The starting design is a 64-residue minibinder with an N-terminal loop and two helices, laid across a DUF4259 domain-containing protein.

Target: MGTWGPGNFDDDTVADGLSAITDDLIAKIAEVFADEDDDTELQPDEWGGSMAPAWLEILTDIASAGRVGATFPSRSTLEEWRDRYVRVWDEYIDELEPDDDYRIERRQVIVSTFDRAVSLARERES

Starting binder: GYRRRELTERQRERRERYGPYLKAELMYYLQIAEYLVYDAAPPGEREAVRERFRRARAAVEALA

Computed backbone of the complex, before any changes:
Amino acid sequence: MGTWGPGNFDDDTVADGLSAITDDLIAKIAEVFADEDDDTELQPDEWGGSMAPAWLEILTDIASAGRVGATFPSRSTLEEWRDRYVRVWDEYIDELEPDDDYRIERRQVIVSTFDRAVSLARERES
Amino acid sequence: GYRRRELTERQRERRERYGPYLKAELMYYLQIAEYLVYDAAPPGEREAVRERFRRARAAVEALA
Repeated sequence: MGTWGPGNFDDDTVADGLSAITDDLIAKIAEVFADEDDDTELQPDEWGGSMAPAWLEILTDIASAGRVGATFPSRSTLEEWRDRYVRVWDEYIDELEPDDDYRIERRQVIVSTFDRAVSLARERES
Repeated sequence: GYRRRELTERQRERRERYGPYLKAELMYYLQIAEYLVYDAAPPGEREAVRERFRRARAAVEALA
């Protein structure tokens, strides 16, 4: 019924399927950040702290393709998640006695992952 | 890397019970991401896209 071209993603049914995929990834990330009063799940050696940047990278990749249907968090939500994640990471990482190279390089990856997502959200809002 | 500290009993149980399912789930979503990024990429960039996702899959496979 709702089609606008011959491509595989030019269809409302497919767009709804893509929305379900991106909504699931958004929910996985949001769950890690859900408890605003307890940062334990965000610690870099916890399940949530380990998984959230990976899920965000995947979500950002999927949404960056520009297909109709992909949902994405707001810029303000992503900035709040970034600021909180980085703060917790900076406060905690040295208890894990990281190698100097790992500490520097991992921080760059974390910041880049969130900043890329923020940039995409900004583009989607303009 | 970093030095892993002792996990709580609940954290250890979670990793043992759900870890293999999360690895499979990461692989599933990586495949979807690769398809979409590859499809959207200019032809000259597609080899680089394949290599990027090959490395990501290898990293996920190395988890355990």

The binder's loop runs alongside target L96 to Y102. Its long first helix begins at target E41, E46 and W47, crosses a hydrophobic patch formed by target I21, L25, W55, I58 and I62, and ends near target F9 and R67. From the second helix, binder R52 reaches target D61. All structures and binding effects described here, however plausible, are computed rather than measured.

## Round 1: R5→Y/I32→V

Binder R5 forms a salt bridge with target D45, hydrogen-bonds to target Y92 and leans on target L96. Binder I32 sits against target I21 and I62. Were the binder to take on R5→Y/I32→V, the predicted result would be a loss of binding.

The valine keeps both partners. The tyrosine rests on target D45 and L96 without arginine's polar bonds, and binder G1 lets go of target D99. A loosened loop is a likely cause, though the smaller valine may contribute. The start remains the running best.

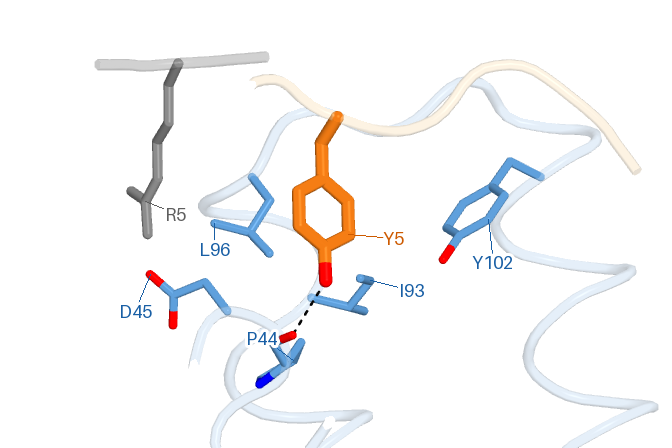
R5→Y near target D45, L96 and Y102, with the old binder overlaid on the new pose, the old side chain gray, the new one orange and target residues blue. Dashes in these pictures mark polar contacts in a single prediction; the description keeps to bonds found in a majority of the models.

## Round 2: G1→V/L30→M/F53→I

Binder G1 hydrogen-bonds through its backbone to target D99, binder L30 lies against target I58, and binder F53 grazes target D61. If these edits are applied, predicted binding goes down sharply.

The valine preserves the backbone bonds, but the methionine hardly reaches target I58 and the isoleucine has no lasting partner. Poorer hydrophobic fit may be responsible, although these contact changes look small for such a loss.

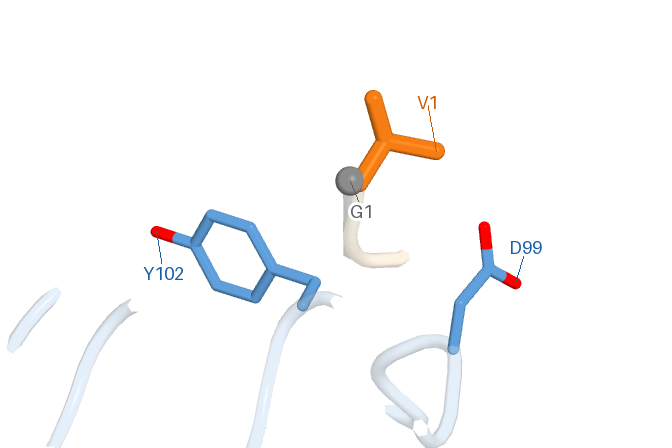
G1→V beside target D99 and Y102.

## Round 3: Y21→H/P43→G

Neither binder Y21, in the first helix, nor binder P43, early in the second, has a steady hold on the target. Per the model, binding after Y21→H/P43→G moves upward relative to the running best.

The new residues also stay clear of the target, so contacts do not explain the gain. Glycine might let the helices settle together differently, but that is conjecture. Both edits are carried forward.

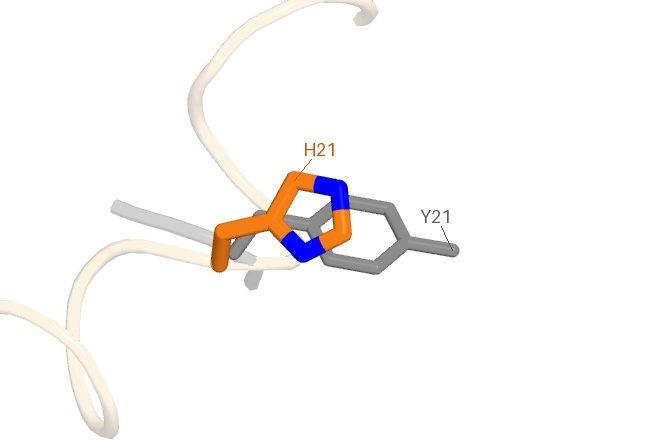
Y21→H, with no target residue near enough to be drawn.

## Round 4: Q11→K/R14→K

Binder Q11 hydrogen-bonds to target E46 and the backbone of target D45. Binder R14 pairs with target E41 and lies on target W47. Swapping in the two lysines is expected to leave a weaker binder.

Binder K14 retains both partners, while K11 trades the hydrogen bond to target E46 for a salt bridge with target D45. Extra positive charge is apparently not enough on this acidic patch, where hydrogen-bond geometry may matter as well.

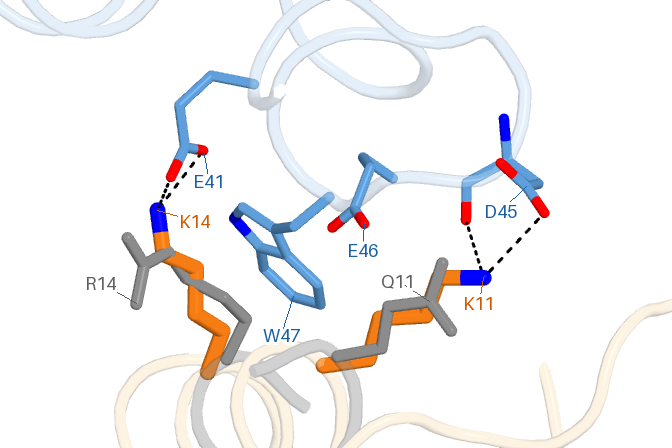
Q11→K/R14→K among target E41, D45, E46 and W47.

## Round 5: Y35→A/D39→E

Toward the end of the first helix, binder Y35 rests against target F9, and binder D39 forms a salt bridge with target R67. In the prediction, Y35→A/D39→E appears detrimental to binding.

Alanine gives up the aromatic contact, and glutamate, despite its matching charge, only brushes target R67. Binder L36 picks up target A65, which does not make up the difference. Either weakened contact could account for the decline.

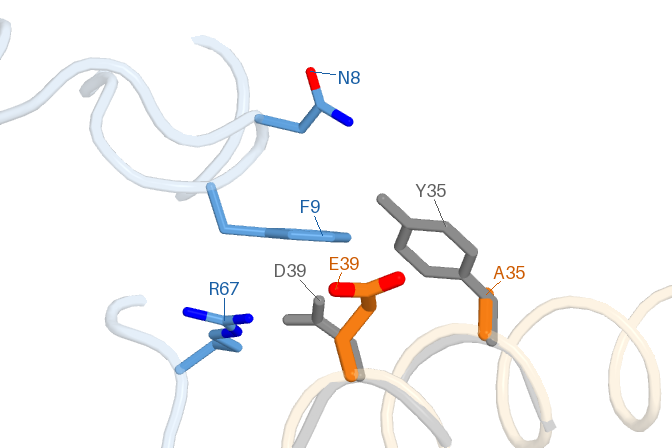
Y35→A/D39→E with target N8, F9 and R67.

## Round 6: G1→R/Y18→I

Binder G1 ties the tip of the loop to target D99, and binder Y18, in the first helix, lies against target W47. Were the binder to take on both edits, the modelled result would be a large loss of binding.

The arginine keeps only the backbone-to-backbone link with target D99, and the isoleucine loses target W47. New contacts from binder R15 and L26 to target D45 and M51, respectively, do not compensate. A short branched side chain probably cannot match tyrosine's reach, though the arginine may also be costly.

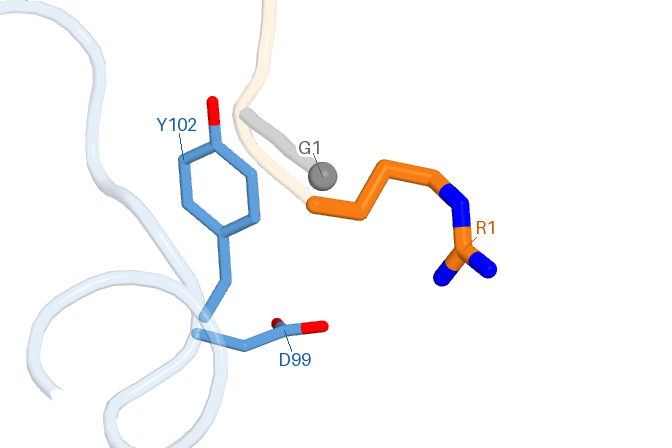
G1→R next to target D99 and Y102.

## Round 7: R10→K/E25→D

Binder R10 touches target T40 and bridges target E41 and E46. Binder E25 pairs with target K28 and lies on target W55, close to the like charge of target D24. If R10→K/E25→D is applied, computed binding goes down steeply.

The lysine scarcely meets target E41, although binder R14 takes up target E46. The aspartate holds target K28 but loses target W55. Both edits conserve charge, so the loss probably reflects side-chain length and shape.

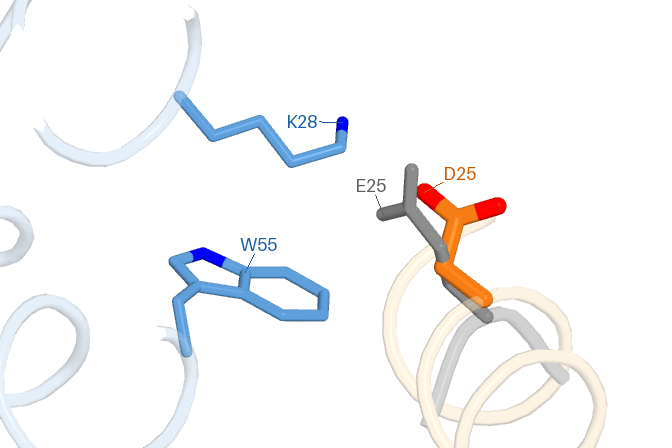
E25→D with target K28 and W55.

## Round 8: Q11→T/Y35→A

Binder Q11 engages target E46 and the backbone of target D45, while binder Y35 covers target F9. Per the model, binding after Q11→T/Y35→A moves downward from the running best.

Threonine keeps only a hydrogen bond to target E46, which binder T8 now also contacts, and binder R10 shifts from that glutamate to target D38. Alanine again leaves target F9. Two declines sharing Y35→A cast suspicion on the missing ring without isolating it.

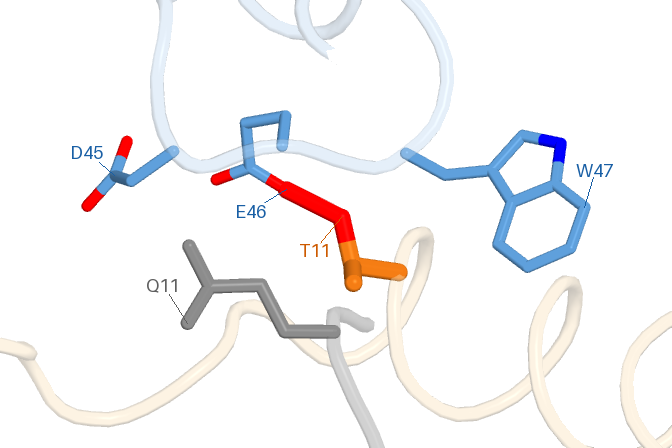
Q11→T beside target D45, E46 and W47.

## Round 9: L7→P/T8→S

Binder L7 and T8 lie where the loop enters the first helix, and neither makes a persistent target contact. Swapping in L7→P/T8→S leaves what is predicted to be a stronger binder.

The serine hydrogen-bonds to target E46. Binder Q11 gives up its own hydrogen bond there, binder R10 exchanges target E46 for D38, and binder R15 leaves target W47. Proline may stiffen the junction while serine caps the helix, but their shares cannot be separated. Both join the running best.

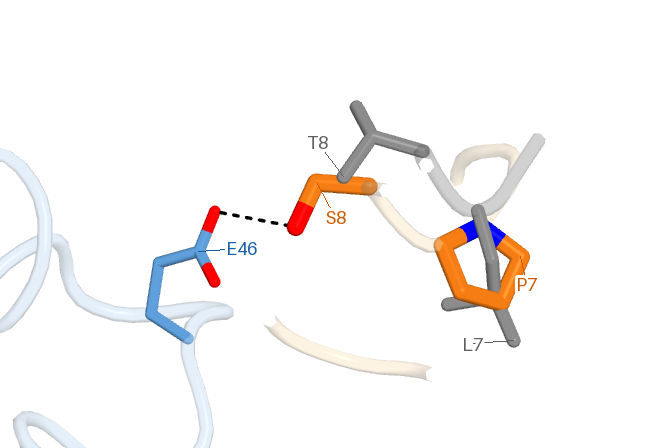
L7→P/T8→S near target E46.

## Round 10: G1→R/R14→F

Binder G1 has a backbone link to target D99. Binder R14 combines a salt bridge to target E41 with contact on target W47. G1→R/R14→F appears strongly detrimental to predicted binding.

The backbone link survives. Phenylalanine touches target E31, E41 and W47 but cannot form the salt bridge, and a new one between binder R17 and target E31 does not rescue it. An uncharged ring among carboxylates is a plausible penalty, though G1→R also featured in an earlier large loss.

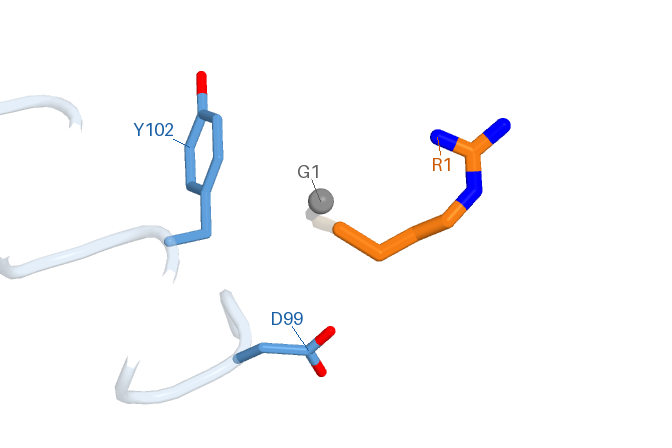
G1→R with target D99 and Y102.

## Round 11: Y28→E/Y29→I

Binder Y28 only skims target I21. Its neighbour Y29 nestles among target I21, L25, K28 and W55 and hydrogen-bonds to target D24. Were the binder to take on Y28→E/Y29→I, the expected result would be much weaker binding.

The binder can no longer be placed reliably, so there are no new contacts to interpret. Isoleucine lacks the broad ring and hydroxyl that suit this site, and glutamate adds negative charge near an acidic target. Either could unsettle the complex.

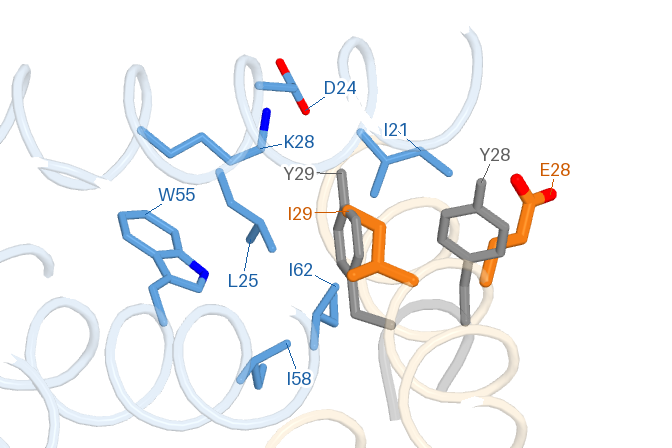
Y28→E/Y29→I with target I21, D24, L25, K28 and W55.

## Round 12: Y18→A/Y29→A/L36→I

These positions span much of the first helix: binder Y18 meets target W47, binder Y29 occupies the hydrophobic patch, and binder L36 touches target F9, I62 and A65. If all three edits are applied, predicted binding drops a long way.

Again the pose is uncertain. Removing two aromatic rings probably strips away too much packing surface, and the branching of isoleucine may fit less well than leucine.

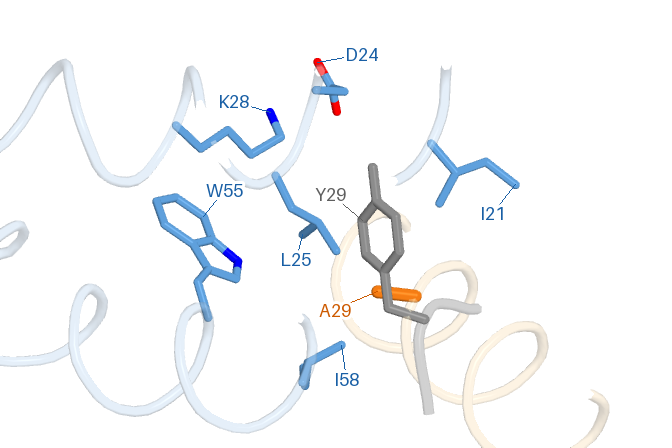
Y29→A amid target I21, D24, L25, K28, W55 and I58.

## Round 13: Q11→T/R14→K/D39→E

Binder Q11 now lies against target E46 and W47, hydrogen-bonding to the latter's backbone. Binder R14 and D39 pair with target E41 and R67, respectively. Per the model, binding after these edits moves neither clearly up nor down, and the running best stands.

Threonine hydrogen-bonds to both of glutamine's partners, lysine preserves arginine's contacts, and glutamate only grazes target R67. This tolerance points toward Y35→A as the cost in rounds 5 and 8, and Q11→K in round 4. The loop has changed since then, however, and effects could be cancelling.

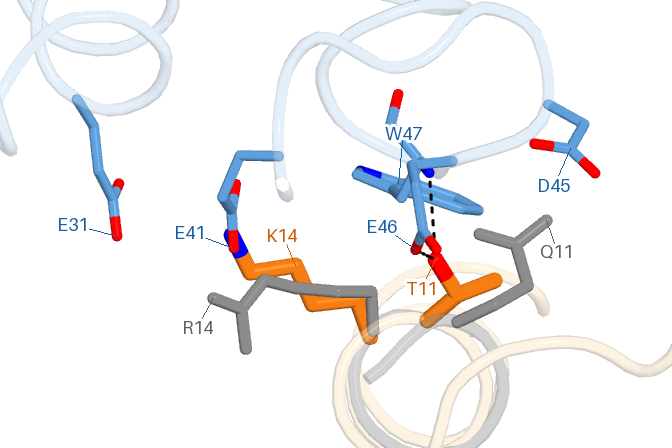
Q11→T/R14→K near target E31, E41, D45, E46 and W47.

## Round 14: R14→V/D39→Q

Binder R14 and D39 form salt bridges near opposite ends of the first helix, to target E41 and R67. Swapping in R14→V/D39→Q leaves a far weaker binder in the model.

Valine still touches target W47, but both bridges disappear, as does the one from binder R10 to target D38. Since the previous round tolerated a weakened link to target R67, losing the positive charge at binder position 14 is the likelier cause.

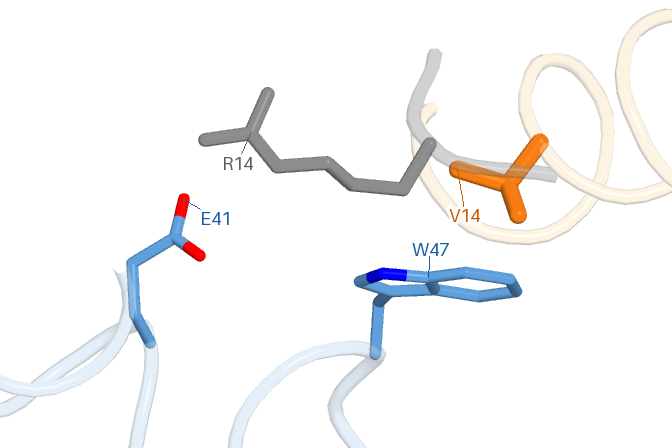
R14→V beside target E41 and W47.

## Round 15: Y18→L/A33→R/L36→M

Binder Y18 rests on target W47, binder A33 on target I62, and binder L36 on target F9, I62 and A65. The three edits together appear highly detrimental to modelled binding.

Leucine retains target W47, methionine additionally reaches target L18 and R67, and arginine bridges target E57 and D61. Meanwhile binder R52 loses its bridge to target D61, and binder Y29 its hydrogen bond to target D24. The added contacts may reflect crowding, with a bulky charged residue where alanine allowed a close approach, but no edit is isolated.

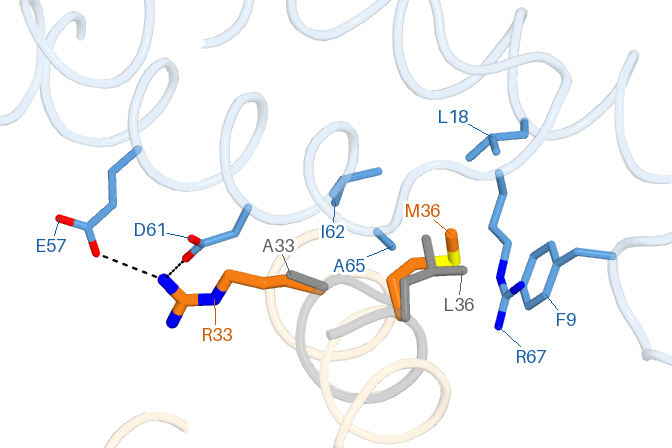
A33→R/L36→M among target F9, L18, E57, D61, I62, A65 and R67.

## Round 16: M27→R/A56→K/R57→K

Binder M27 in the first helix, and A56 and R57 in the second, have no regular partners on the target. Were the binder to take on these edits, the predicted result would be improved binding.

Binder K56 forms salt bridges with target E57 and D61, while the other two stay out of contact. Binder F53 settles onto target D61 and binder R15 returns to target W47, though binder Y35 loses a hydrogen bond to target N8. Reaching the acidic pair from the second helix plausibly adds attraction without crowding, although the other edits may help indirectly. All three are carried forward.

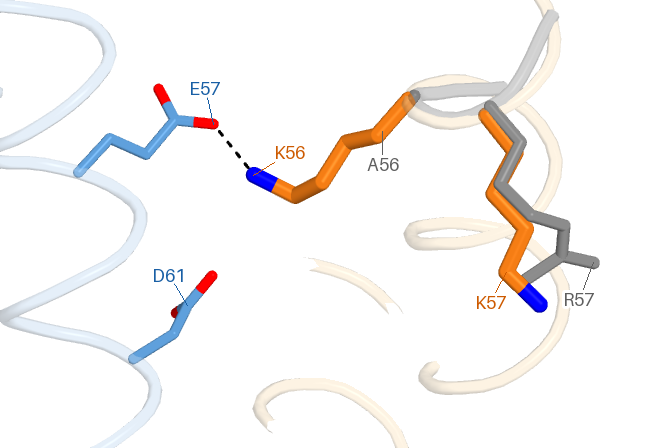
A56→K/R57→K with target E57 and D61.

## Round 17: A33→G/L36→G/F53→I

Binder A33 and L36 share target I62, with the leucine also touching target F9, and binder F53 lies against target D61. If A33→G/L36→G/F53→I is applied, binding is predicted to fall sharply.

No dependable pose emerges. The glycines remove hydrophobic surface and probably destabilize the first helix, while losing the phenylalanine ring may add to the damage. These edits are not kept.

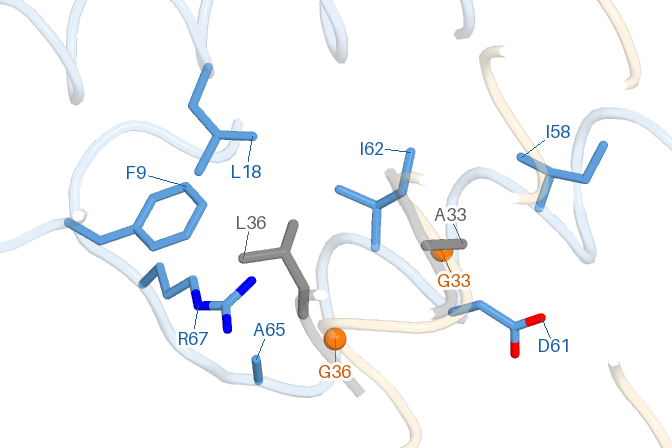
A33→G/L36→G near target F9, L18, I58, D61 and I62.

## The overall best and what the target favors

The best design comes from round 16. It carries L7→P/T8→S/Y21→H/M27→R/P43→G/A56→K/R57→K and is predicted to bind far better than the start.

Final binder: GYRRREPSERQRERRERYGPHLKAELRYYLQIAEYLVYDAAPGGEREAVRERFRRKKAAVEALA

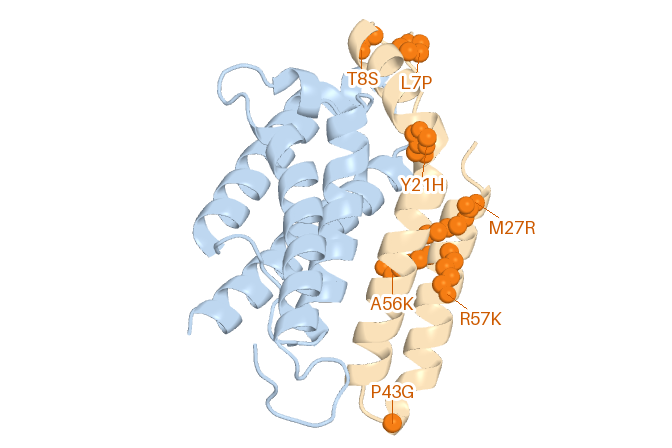
The final complex, with the target pale blue, the binder pale orange and side chains that differ from the start as orange spheres.

The predictions favor preserving the hydrophobic face of the binder's first helix: Y18 on target W47, Y29 among target I21, L25 and W55, a small A33 against target I62, and Y35 and L36 on target F9. Because edits came in groups, these individual preferences are inferences.

Around that face, they favor polar side chains that reach the target's charges. On the binder, that means arginine at 10 and a positive residue at 14 for target E41, neutral hydrogen-bonding residues at 8 and 11 near target E46, and glutamate at 25 for target K28. Binder R5 suits target D45, binder R52 and K56 suit the acidic patch around target D61, and binder G1 is best left to hold target D99.

The changes to avoid are stripping interface aromatics, putting glycine or a bulky charge into the packed helical face, and assuming that equal charge means equal fit. Every predicted gain comes from editing positions that had no steady target contact, so the favored approach is to keep the established interface and build at its edges.